Researcher: The target is the UPF0102 protein C8D97_110163 from Gammaproteobacteria, and the binder is a 119-residue nanobody.

Target sequence: MKLLQRILKPKKLLNNQSLNLNSPSQKMGDFYEQKALKQLEAQGLTCLEKNFCCKLGEIDLIMQQQQTIVFIEVRYRKQNKFGSALESVTPSKQAKLIRTANLYLTQHQLHNKAACRFDVVTFDNEQFNWIKNAFSS

Starting nanobody: QVQLVESGGGLVQPGGSLRLSCAASGFTLERARMYWVRQAPGKGPEWLSHMAGFLGIKKYTDSVKGRFTISRDNAKNTLYLQMNSLKPDDTAVYYCVAERYYPEETYYWGQGTQVTVSS

This is the structural model for those sequences.
Amino acid sequence: MKLLQRILKPKKLLNNQSLNLNSPSQKMGDFYEQKALKQLEAQGLTCLEKNFCCKLGEIDLIMQQQQTIVFIEVRYRKQNKFGSALESVTPSKQAKLIRTANLYLTQHQLHNKAACRFDVVTFDNEQFNWIKNAFSS
Amino acid sequence: QVQLVESGGGLVQPGGSLRLSCAASGFTLERARMYWVRQAPGKGPEWLSHMAGFLGIKKYTDSVKGRFTISRDNAKNTLYLQMNSLKPDDTAVYYCVAERYYPEETYYWGQGTQVTVSS
Repeated sequence: MKLLQRILKPKKLLNNQSLNLNSPSQKMGDFYEQKALKQLEAQGLTCLEKNFCCKLGEIDLIMQQQQTIVFIEVRYRKQNKFGSALESVTPSKQAKLIRTANLYLTQHQLHNKAACRFDVVTFDNEQFNWIKNAFSS
Repeated sequence: QVQLVESGGGLVQPGGSLRLSCAASGFTLERARMYWVRQAPGKGPEWLSHMAGFLGIKKYTDSVKGRFTISRDNAKNTLYLQMNSLKPDDTAVYYCVAERYYPEETYYWGQGTQVTVSS
């Protein structure tokens, strides 16, 4: 490994929303987001954006599978009695995700240029689950 | 083996233009988030622009928006940075960077190309 590459490897970037933050809570979310990215990239998806935030809401991951933009909610949970992680994505949360996704598409002039869908990735006791097309807009 | 090779740097007058190239091998550009990063003498790295995905979705930092354009030629597997209206403050080593997540999160850096803007 060349010394120059090690020194210049970015930990923080100017004006970059996708980089690691050092808080403990951000570090836990970053861990499961990184696990999701690894698993999904192995399946042929490419990362477009991480932790997209705006006034309307947040999207954990925005990825691309071929010609389709995939908006992804990452959840990590202990087992509980309230059913699957999919059921925890309430209609109110779905609406917020849809509004936020529409803003992203507008900012990049992607309306009518790409199909999109909403997926959920869960980690229940470290078990990766990928729920494609978890809800529709 | 992933390899990134930058070229196109040099000495240019204020107000001038340059186009940087980054030839990639070992992966296709469409399958990574690609960045241009610069480092001026005595300063930390500055992430200028990125391009991602099959659709080539672009983003720019405010300091270069409107002056710099990121692009790529997928057939040549080459990333470009067109730099217009160059200022002395743009003097730096410019790096091409690829971000991959499988099998591990890794940032691959080129060796850099020097851009010097002076009268």

How does the starting design sit?

Modeller: All structures and effects on binding here are model predictions, untested by any assay. Numbering is sequential along each chain, with no antibody scheme.

The binder's CDR3 loop lies against a target helix, with Tyr101 and Tyr102 around target Glu41, and binder Glu104 paired with target Lys38. In CDR1, Arg33 hydrogen-bonds to the target's strand backbone at Leu48. CDR2 covers target Leu48, Gln64, Ile69, His108 and Leu110. This design is our first template, the running best against which a candidate is compared.

Researcher: Binder Tyr107 rests on target Lys9 and Pro10. What does Tyr107Asp do?

Modeller: Predicted binding is essentially unchanged, so the template stays. The pose shifts: Asp107 meets target Leu4, and binder Tyr35 and Trp47 reach target Leu8. These contacts may offset the lost ring.

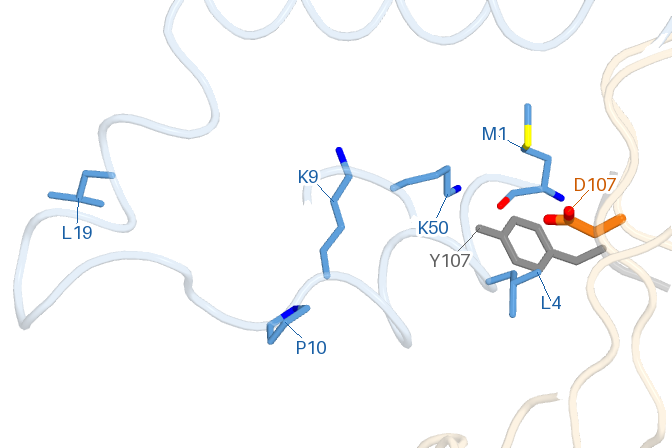
Tyr107Asp, with the old side chain gray, the new one orange, and target residues including Leu4, Lys9 and Pro10 blue. These views use one predicted model apiece and draw its polar contacts as dashes; only those that persist from model to model count as bonds in the text.

Researcher: In CDR1, Glu30 only grazes target Thr46. What about Glu30Ile?

Modeller: The replacement is predicted to be tolerated, but is not kept. Although the binder moves, isoleucine also just brushes Thr46, suggesting that this side chain contributes little.

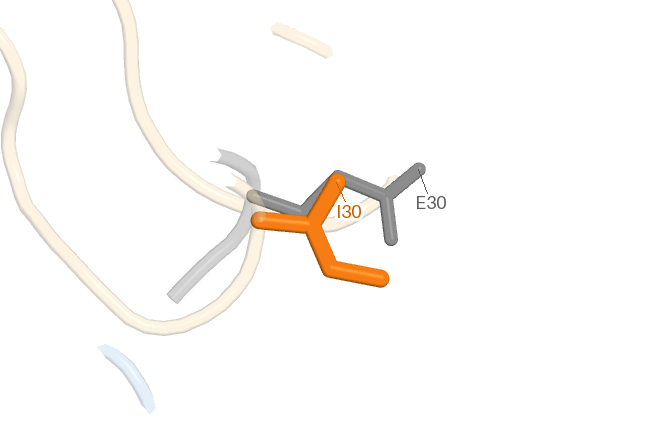
Glu30Ile, with no target residue near enough to be drawn.

Researcher: Binder Ile57 lies against target Leu48, His108 and Leu110, and the backbone of binder Pro103 bonds to target Lys38. How do Ile57Val and Pro103Ser fare together?

Modeller: Predicted binding is greatly reduced, and no reliable pose emerges. Valine may underfill the hydrophobic patch, or serine may loosen CDR3; the two effects cannot be separated.

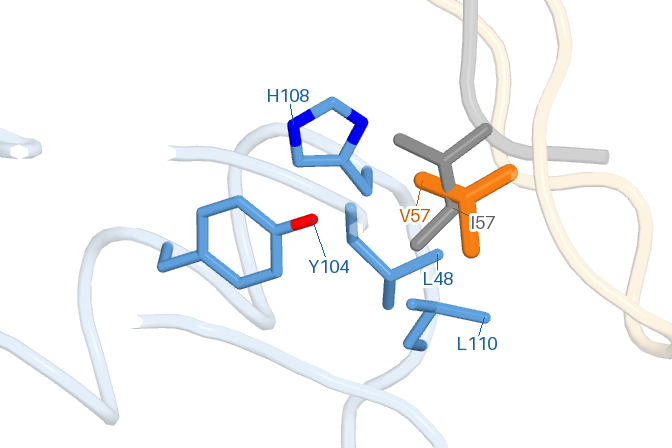
Ile57Val beside target Leu48, Tyr104, His108 and Leu110.

Researcher: What about Ala32Gln with Arg33Tyr in CDR1? The alanine skims target Thr46, while the arginine contacts target Cys47 and Leu48.

Modeller: The pair is predicted to be severely damaging, leaving the binder's placement uncertain. Losing arginine's hydrogen bond to the strand is a plausible cause, though the larger glutamine could also interfere.

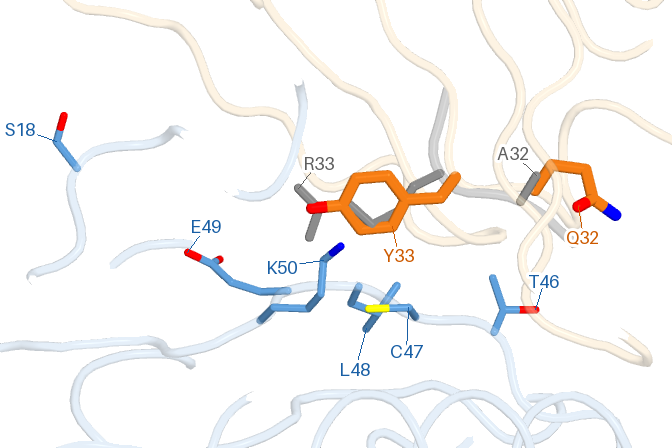
Ala32Gln and Arg33Tyr with target Thr46, Cys47, Leu48 and Glu49.

Researcher: Binder Arg31 lightly touches target Glu41, Gly44 and Thr46, and binder Lys59 forms a salt bridge with target Glu49. What follows from Arg31Asn plus Lys59Ala?

Modeller: Predicted binding is improved, and this becomes the template. In a shifted pose, Asn31 hydrogen-bonds to target Gln64 and, through its backbone, to target Thr46. The backbone of binder Glu30 also reaches Gln64, while binder Leu55 leaves it. Ala59 has no stable contact. The short amide may fit the strands better than arginine, but neither replacement is isolated here.

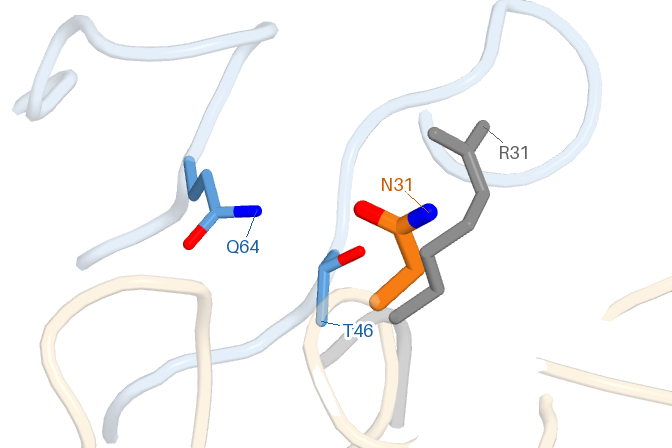
Arg31Asn near target Thr46 and Gln64, with the old binder laid onto the new pose.

Researcher: Binder Arg33 still bonds to the backbone of target Leu48. What does Arg33Tyr do alone?

Modeller: It is predicted to weaken binding sharply, with no dependable pose. Tyrosine therefore needs no accompanying change to do harm. A rigid ring probably cannot reach the strand as a flexible, positively charged side chain does.

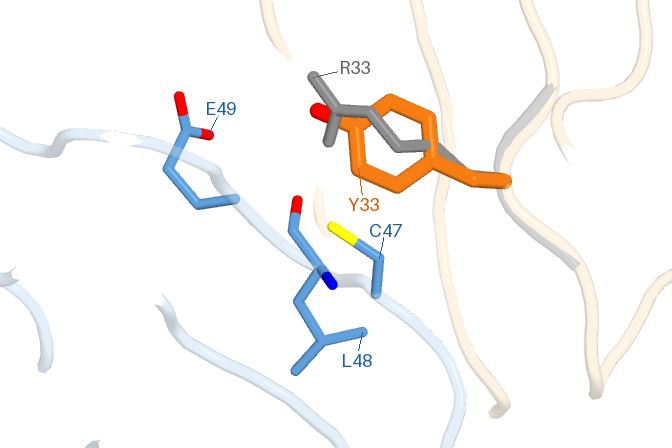
Arg33Tyr laid onto the earlier pose, beside target Cys47, Leu48 and Glu49.

Researcher: In CDR3, Glu99 pairs with target Lys50. Binder Tyr101 contacts target Gln34, Leu37 and Cys47 and hydrogen-bonds to Glu41 and Lys50. What about Glu99Asp with Tyr101Arg?

Modeller: Predicted binding is much reduced, and the binder cannot be placed with confidence. Arginine may sacrifice the ring's packing while bringing positive charge near Lys50, and aspartate may be too short for the salt bridge.

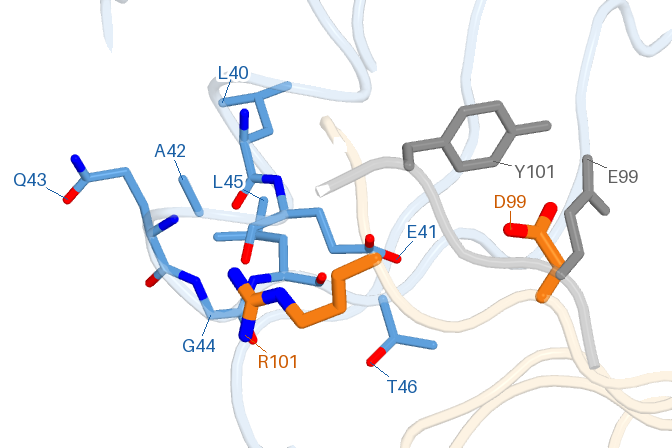
Glu99Asp and Tyr101Arg laid onto the earlier pose, with target residues Leu40 through Thr46.

Researcher: Leu55 in CDR2 now leans on target Leu110. How does Leu55Tyr fare?

Modeller: It is predicted to strengthen binding and is carried forward. Tyr55 keeps Leu110, adds packing against target Gln67, Ile69 and Ala114, and hydrogen-bonds to the Gln67 backbone. As the pose adjusts, binder Ile57 gains target Tyr104, though binder Asn31 and Phe54 give up some contact with target Gln64. Tyrosine seems to suit a broad hydrophobic patch with a polar backbone at its rim.

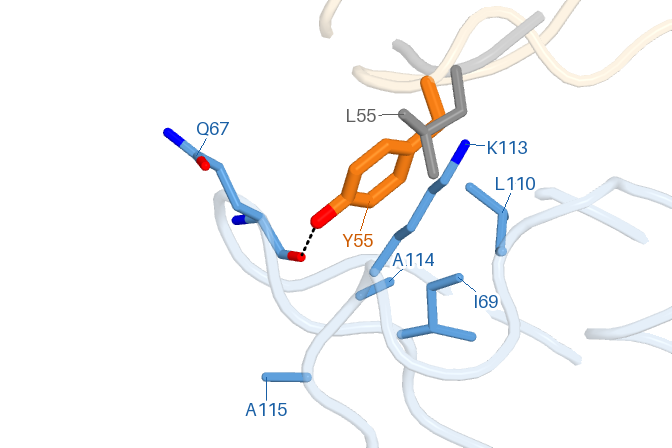
Leu55Tyr among target Gln67, Ile69, Leu110 and Ala114.

Researcher: Binder Gly53 scarcely reaches target Leu48 and Gln64, and binder Tyr107 now brushes target Gln5. What of Gly53Arg with Tyr107Val?

Modeller: Together they are predicted to diminish binding greatly, and no trustworthy pose remains. Since position 107 accepted aspartate earlier, crowding by arginine in CDR2 is the likelier cause, though unproven.

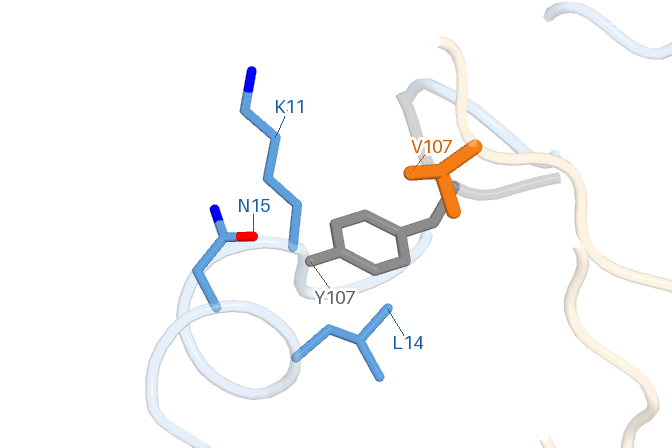
Tyr107Val laid onto the earlier pose, near target Lys11, Leu14 and Asn15.

Researcher: Binder Phe54 rests its ring on target Gln67 and bonds through its backbone to target Gln64. What does Phe54Glu do?

Modeller: Predicted binding is reduced, so phenylalanine stays. Glu54 retains the backbone bond and adds a hydrogen bond to Gln67. That may not repay the lost aromatic packing and the cost of drawing a charge out of water.

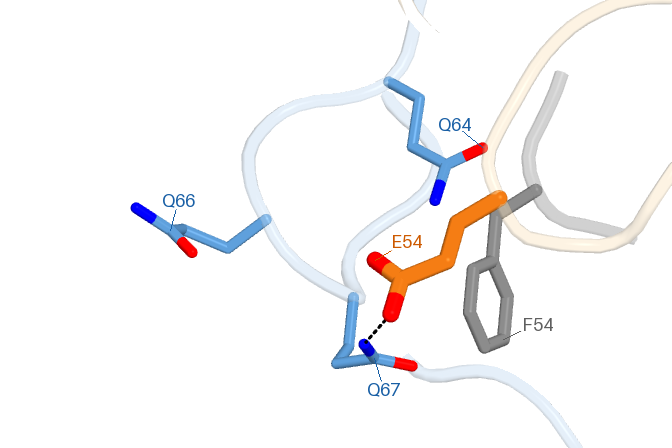
Phe54Glu beside target Gln64, Gln66 and Gln67.

Researcher: Binder Tyr101 spans target Leu37, Cys47 and Lys50, Tyr102 covers target Ala42, and both grip target Glu41. What happens with Tyr101Asp and Tyr102Ile?

Modeller: The pair is predicted to be highly damaging, and the binder finds no convincing placement. Aspartate may be repelled by Glu41, and neither new side chain offers a broad ring. Both candidates lacking Tyr101 fare badly, suggesting it is an anchor, though each carries another replacement.

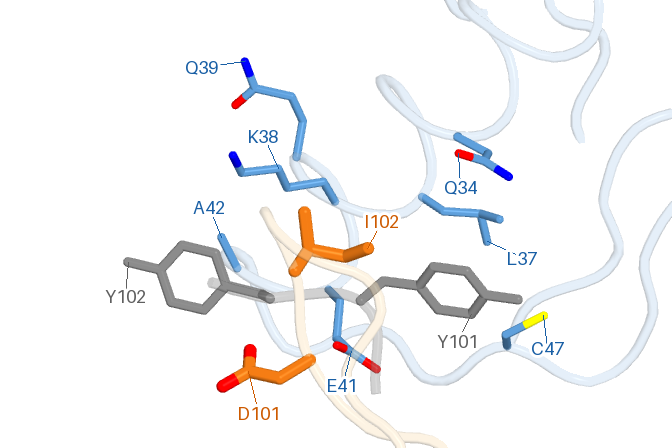
Tyr101Asp and Tyr102Ile laid onto the earlier pose, with target Leu37, Lys38, Glu41, Ala42 and Cys47.

Researcher: The backbone of binder Glu30 bonds to target Gln64, while binder Arg33 touches target Cys47 and bonds to Leu48. What about Glu30Ile with Arg33Lys?

Modeller: This candidate is predicted to boost binding and becomes the template. Both hydrogen bonds survive a shift in pose, and Lys33 lies against Leu48, although binder Glu99 loses its bridge to target Lys50. Lysine apparently offers the flexible reach that tyrosine lacks. Glu30Ile alone was neutral, which points toward lysine or the combination, but that comparison used an earlier template.

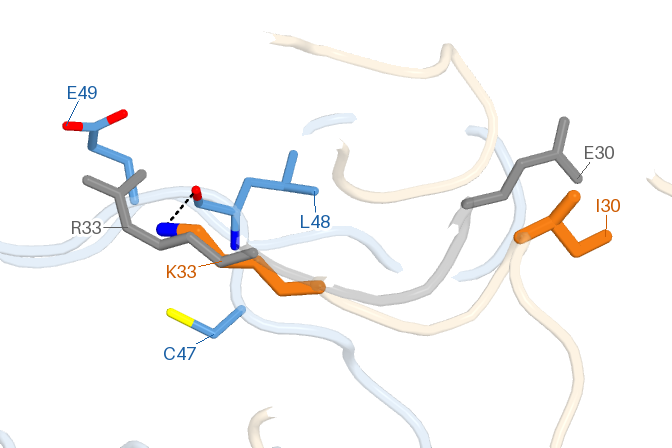
Glu30Ile and Arg33Lys with target Cys47, Leu48 and Glu49.

Researcher: Binder Phe54 still contacts target Gln64 and Gln67. How does Phe54Glu fare on this template?

Modeller: It is again predicted to weaken binding and is dropped. Glu54 hydrogen-bonds to both glutamines. The binder shifts, regaining the bridge from Glu99 to target Lys50 but losing the bond from Ile30 to Gln64. The added polar contacts again seem a poor trade for the ring.

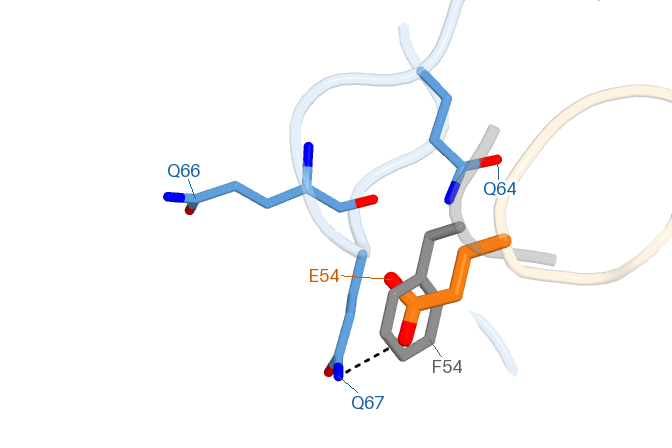
Phe54Glu with target Gln64, Gln66 and Gln67.

Researcher: Binder Ala59 has no lasting contact with the target. What does Ala59Lys do?

Modeller: Predicted binding is about unchanged, and alanine stays. The salt bridge to target Glu49 returns in an adjusted pose, but may be worth little in competition with water. This hints that Arg31Asn drove the earlier paired gain, though the template has since changed.

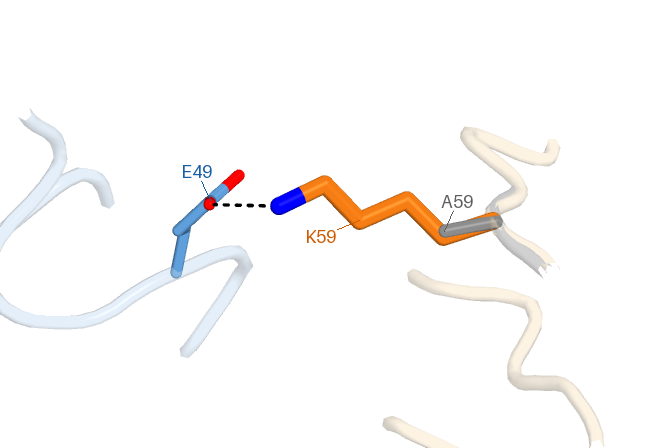
Ala59Lys near target Glu49, with the old binder laid onto the new pose.

Researcher: And Phe54Glu together with Ala59Lys, changing both the ring on target Gln67 and the unengaged alanine?

Modeller: Predicted binding is greatly reduced, more than with Phe54Glu alone. Lys59 pairs with target Glu49, while Glu54 keeps its backbone bond and lies against target Gln66. As the binder moves, Ile30 loses its bond to target Gln64, and Lys33 and Tyr101 lose packing against target Leu48 and Lys50, respectively. The two replacements may favor incompatible poses.

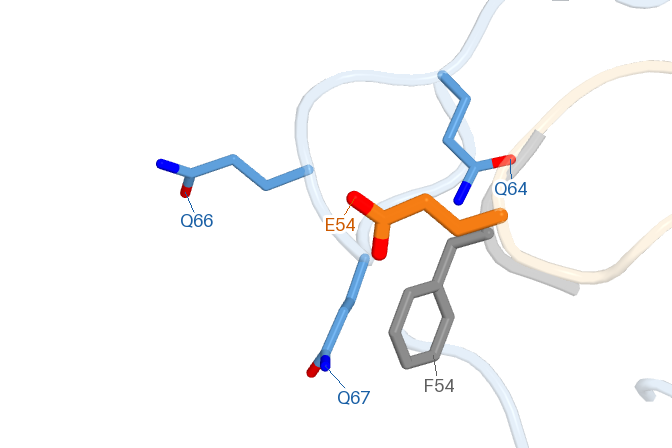
Phe54Glu near target Gln64, Gln66 and Gln67.

Researcher: In CDR3, Glu105 only skims target Gln34 and Lys50. What if Glu105Pro accompanies Phe54Glu, at the site beside target Gln64 and Gln67?

Modeller: The combination is predicted to be tolerated, leaving the template in place. Glu54 keeps only its backbone bond, and Pro105 grazes Gln34. In the shifted pose, binder Lys33 gains a salt bridge with target Glu49, while binder Ile30 and Asn31 lose their backbone bonds. Proline seems to offset the cost of glutamate, perhaps by stiffening CDR3; its own contacts do not explain the recovery.

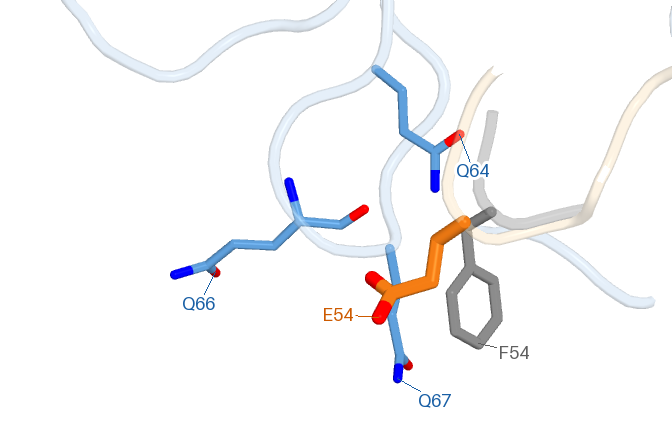
Phe54Glu alongside target Gln64, Gln66 and Gln67.

Researcher: Binder Tyr55 sits among target Gln67, Ile69, Leu110 and Ala114, and binder Tyr107 rests on target Ile7. What about Tyr55Val with Tyr107Trp?

Modeller: This candidate is predicted to diminish binding markedly. Val55 contacts target Gln64 and Leu110 but loses the rest of the patch, and Trp107 merely brushes target Pro10 and Lys11. The pose changes, and binder Ile30 and Asn31 lose their backbone bonds. Valine is probably too small for this site, although tryptophan may share the blame.

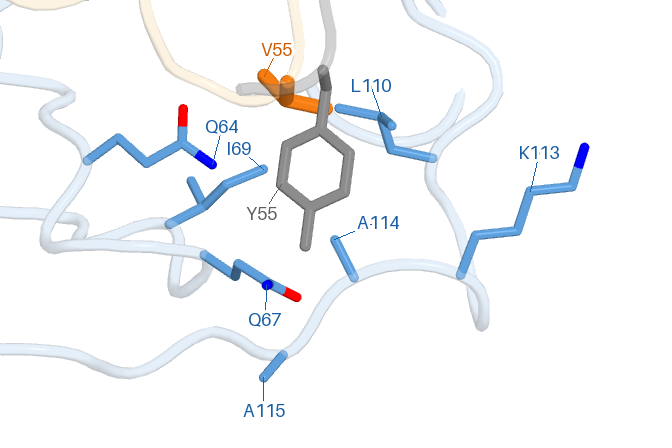
Tyr55Val among target Gln64, Gln67, Ile69, Leu110 and Ala114.

Researcher: Which design is best overall?

Modeller: The template carrying Glu30Ile, Arg31Asn, Arg33Lys, Leu55Tyr and Lys59Ala. Its predicted binding is greatly improved over the start, and its interface is modelled with confidence.

Final nanobody: QVQLVESGGGLVQPGGSLRLSCAASGFTLINAKMYWVRQAPGKGPEWLSHMAGFYGIKAYTDSVKGRFTISRDNAKNTLYLQMNSLKPDDTAVYYCVAERYYPEETYYWGQGTQVTVSS

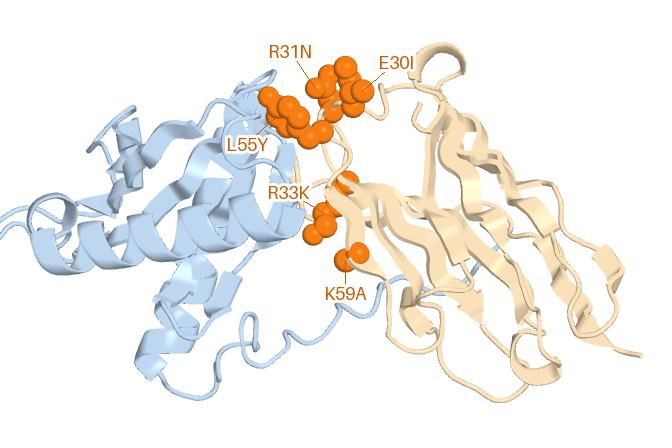
The final complex, with the target pale blue, the binder pale orange, and side chains that differ from the start as orange spheres.

Researcher: What does this target want from a binder?

Modeller: The predictions favor a hold on three areas. At the target helix around Glu41, they favor the rings of binder Tyr101 and Tyr102, with Pro103 and Glu104 engaging target Lys38. Along the strands, they favor a flexible, positive side chain at binder position 33 that reaches the backbone of target Leu48, supported by backbone bonds from binder positions 30 and 31. Around target Gln67, Ile69 and Leu110, they favor large, mostly hydrophobic CDR2 side chains: Phe54, Ile57 and especially Tyr55, which also supplies a hydrogen bond.

The side chains at binder positions 30, 59 and 107 appear less demanding, though combinations matter. The predictions argue against tyrosine at 33 and, in most settings, glutamate at 54. On the less certain evidence of paired replacements, they also discourage a charge at 101, bulk at 53, and shrinking 55 or 57 to valine.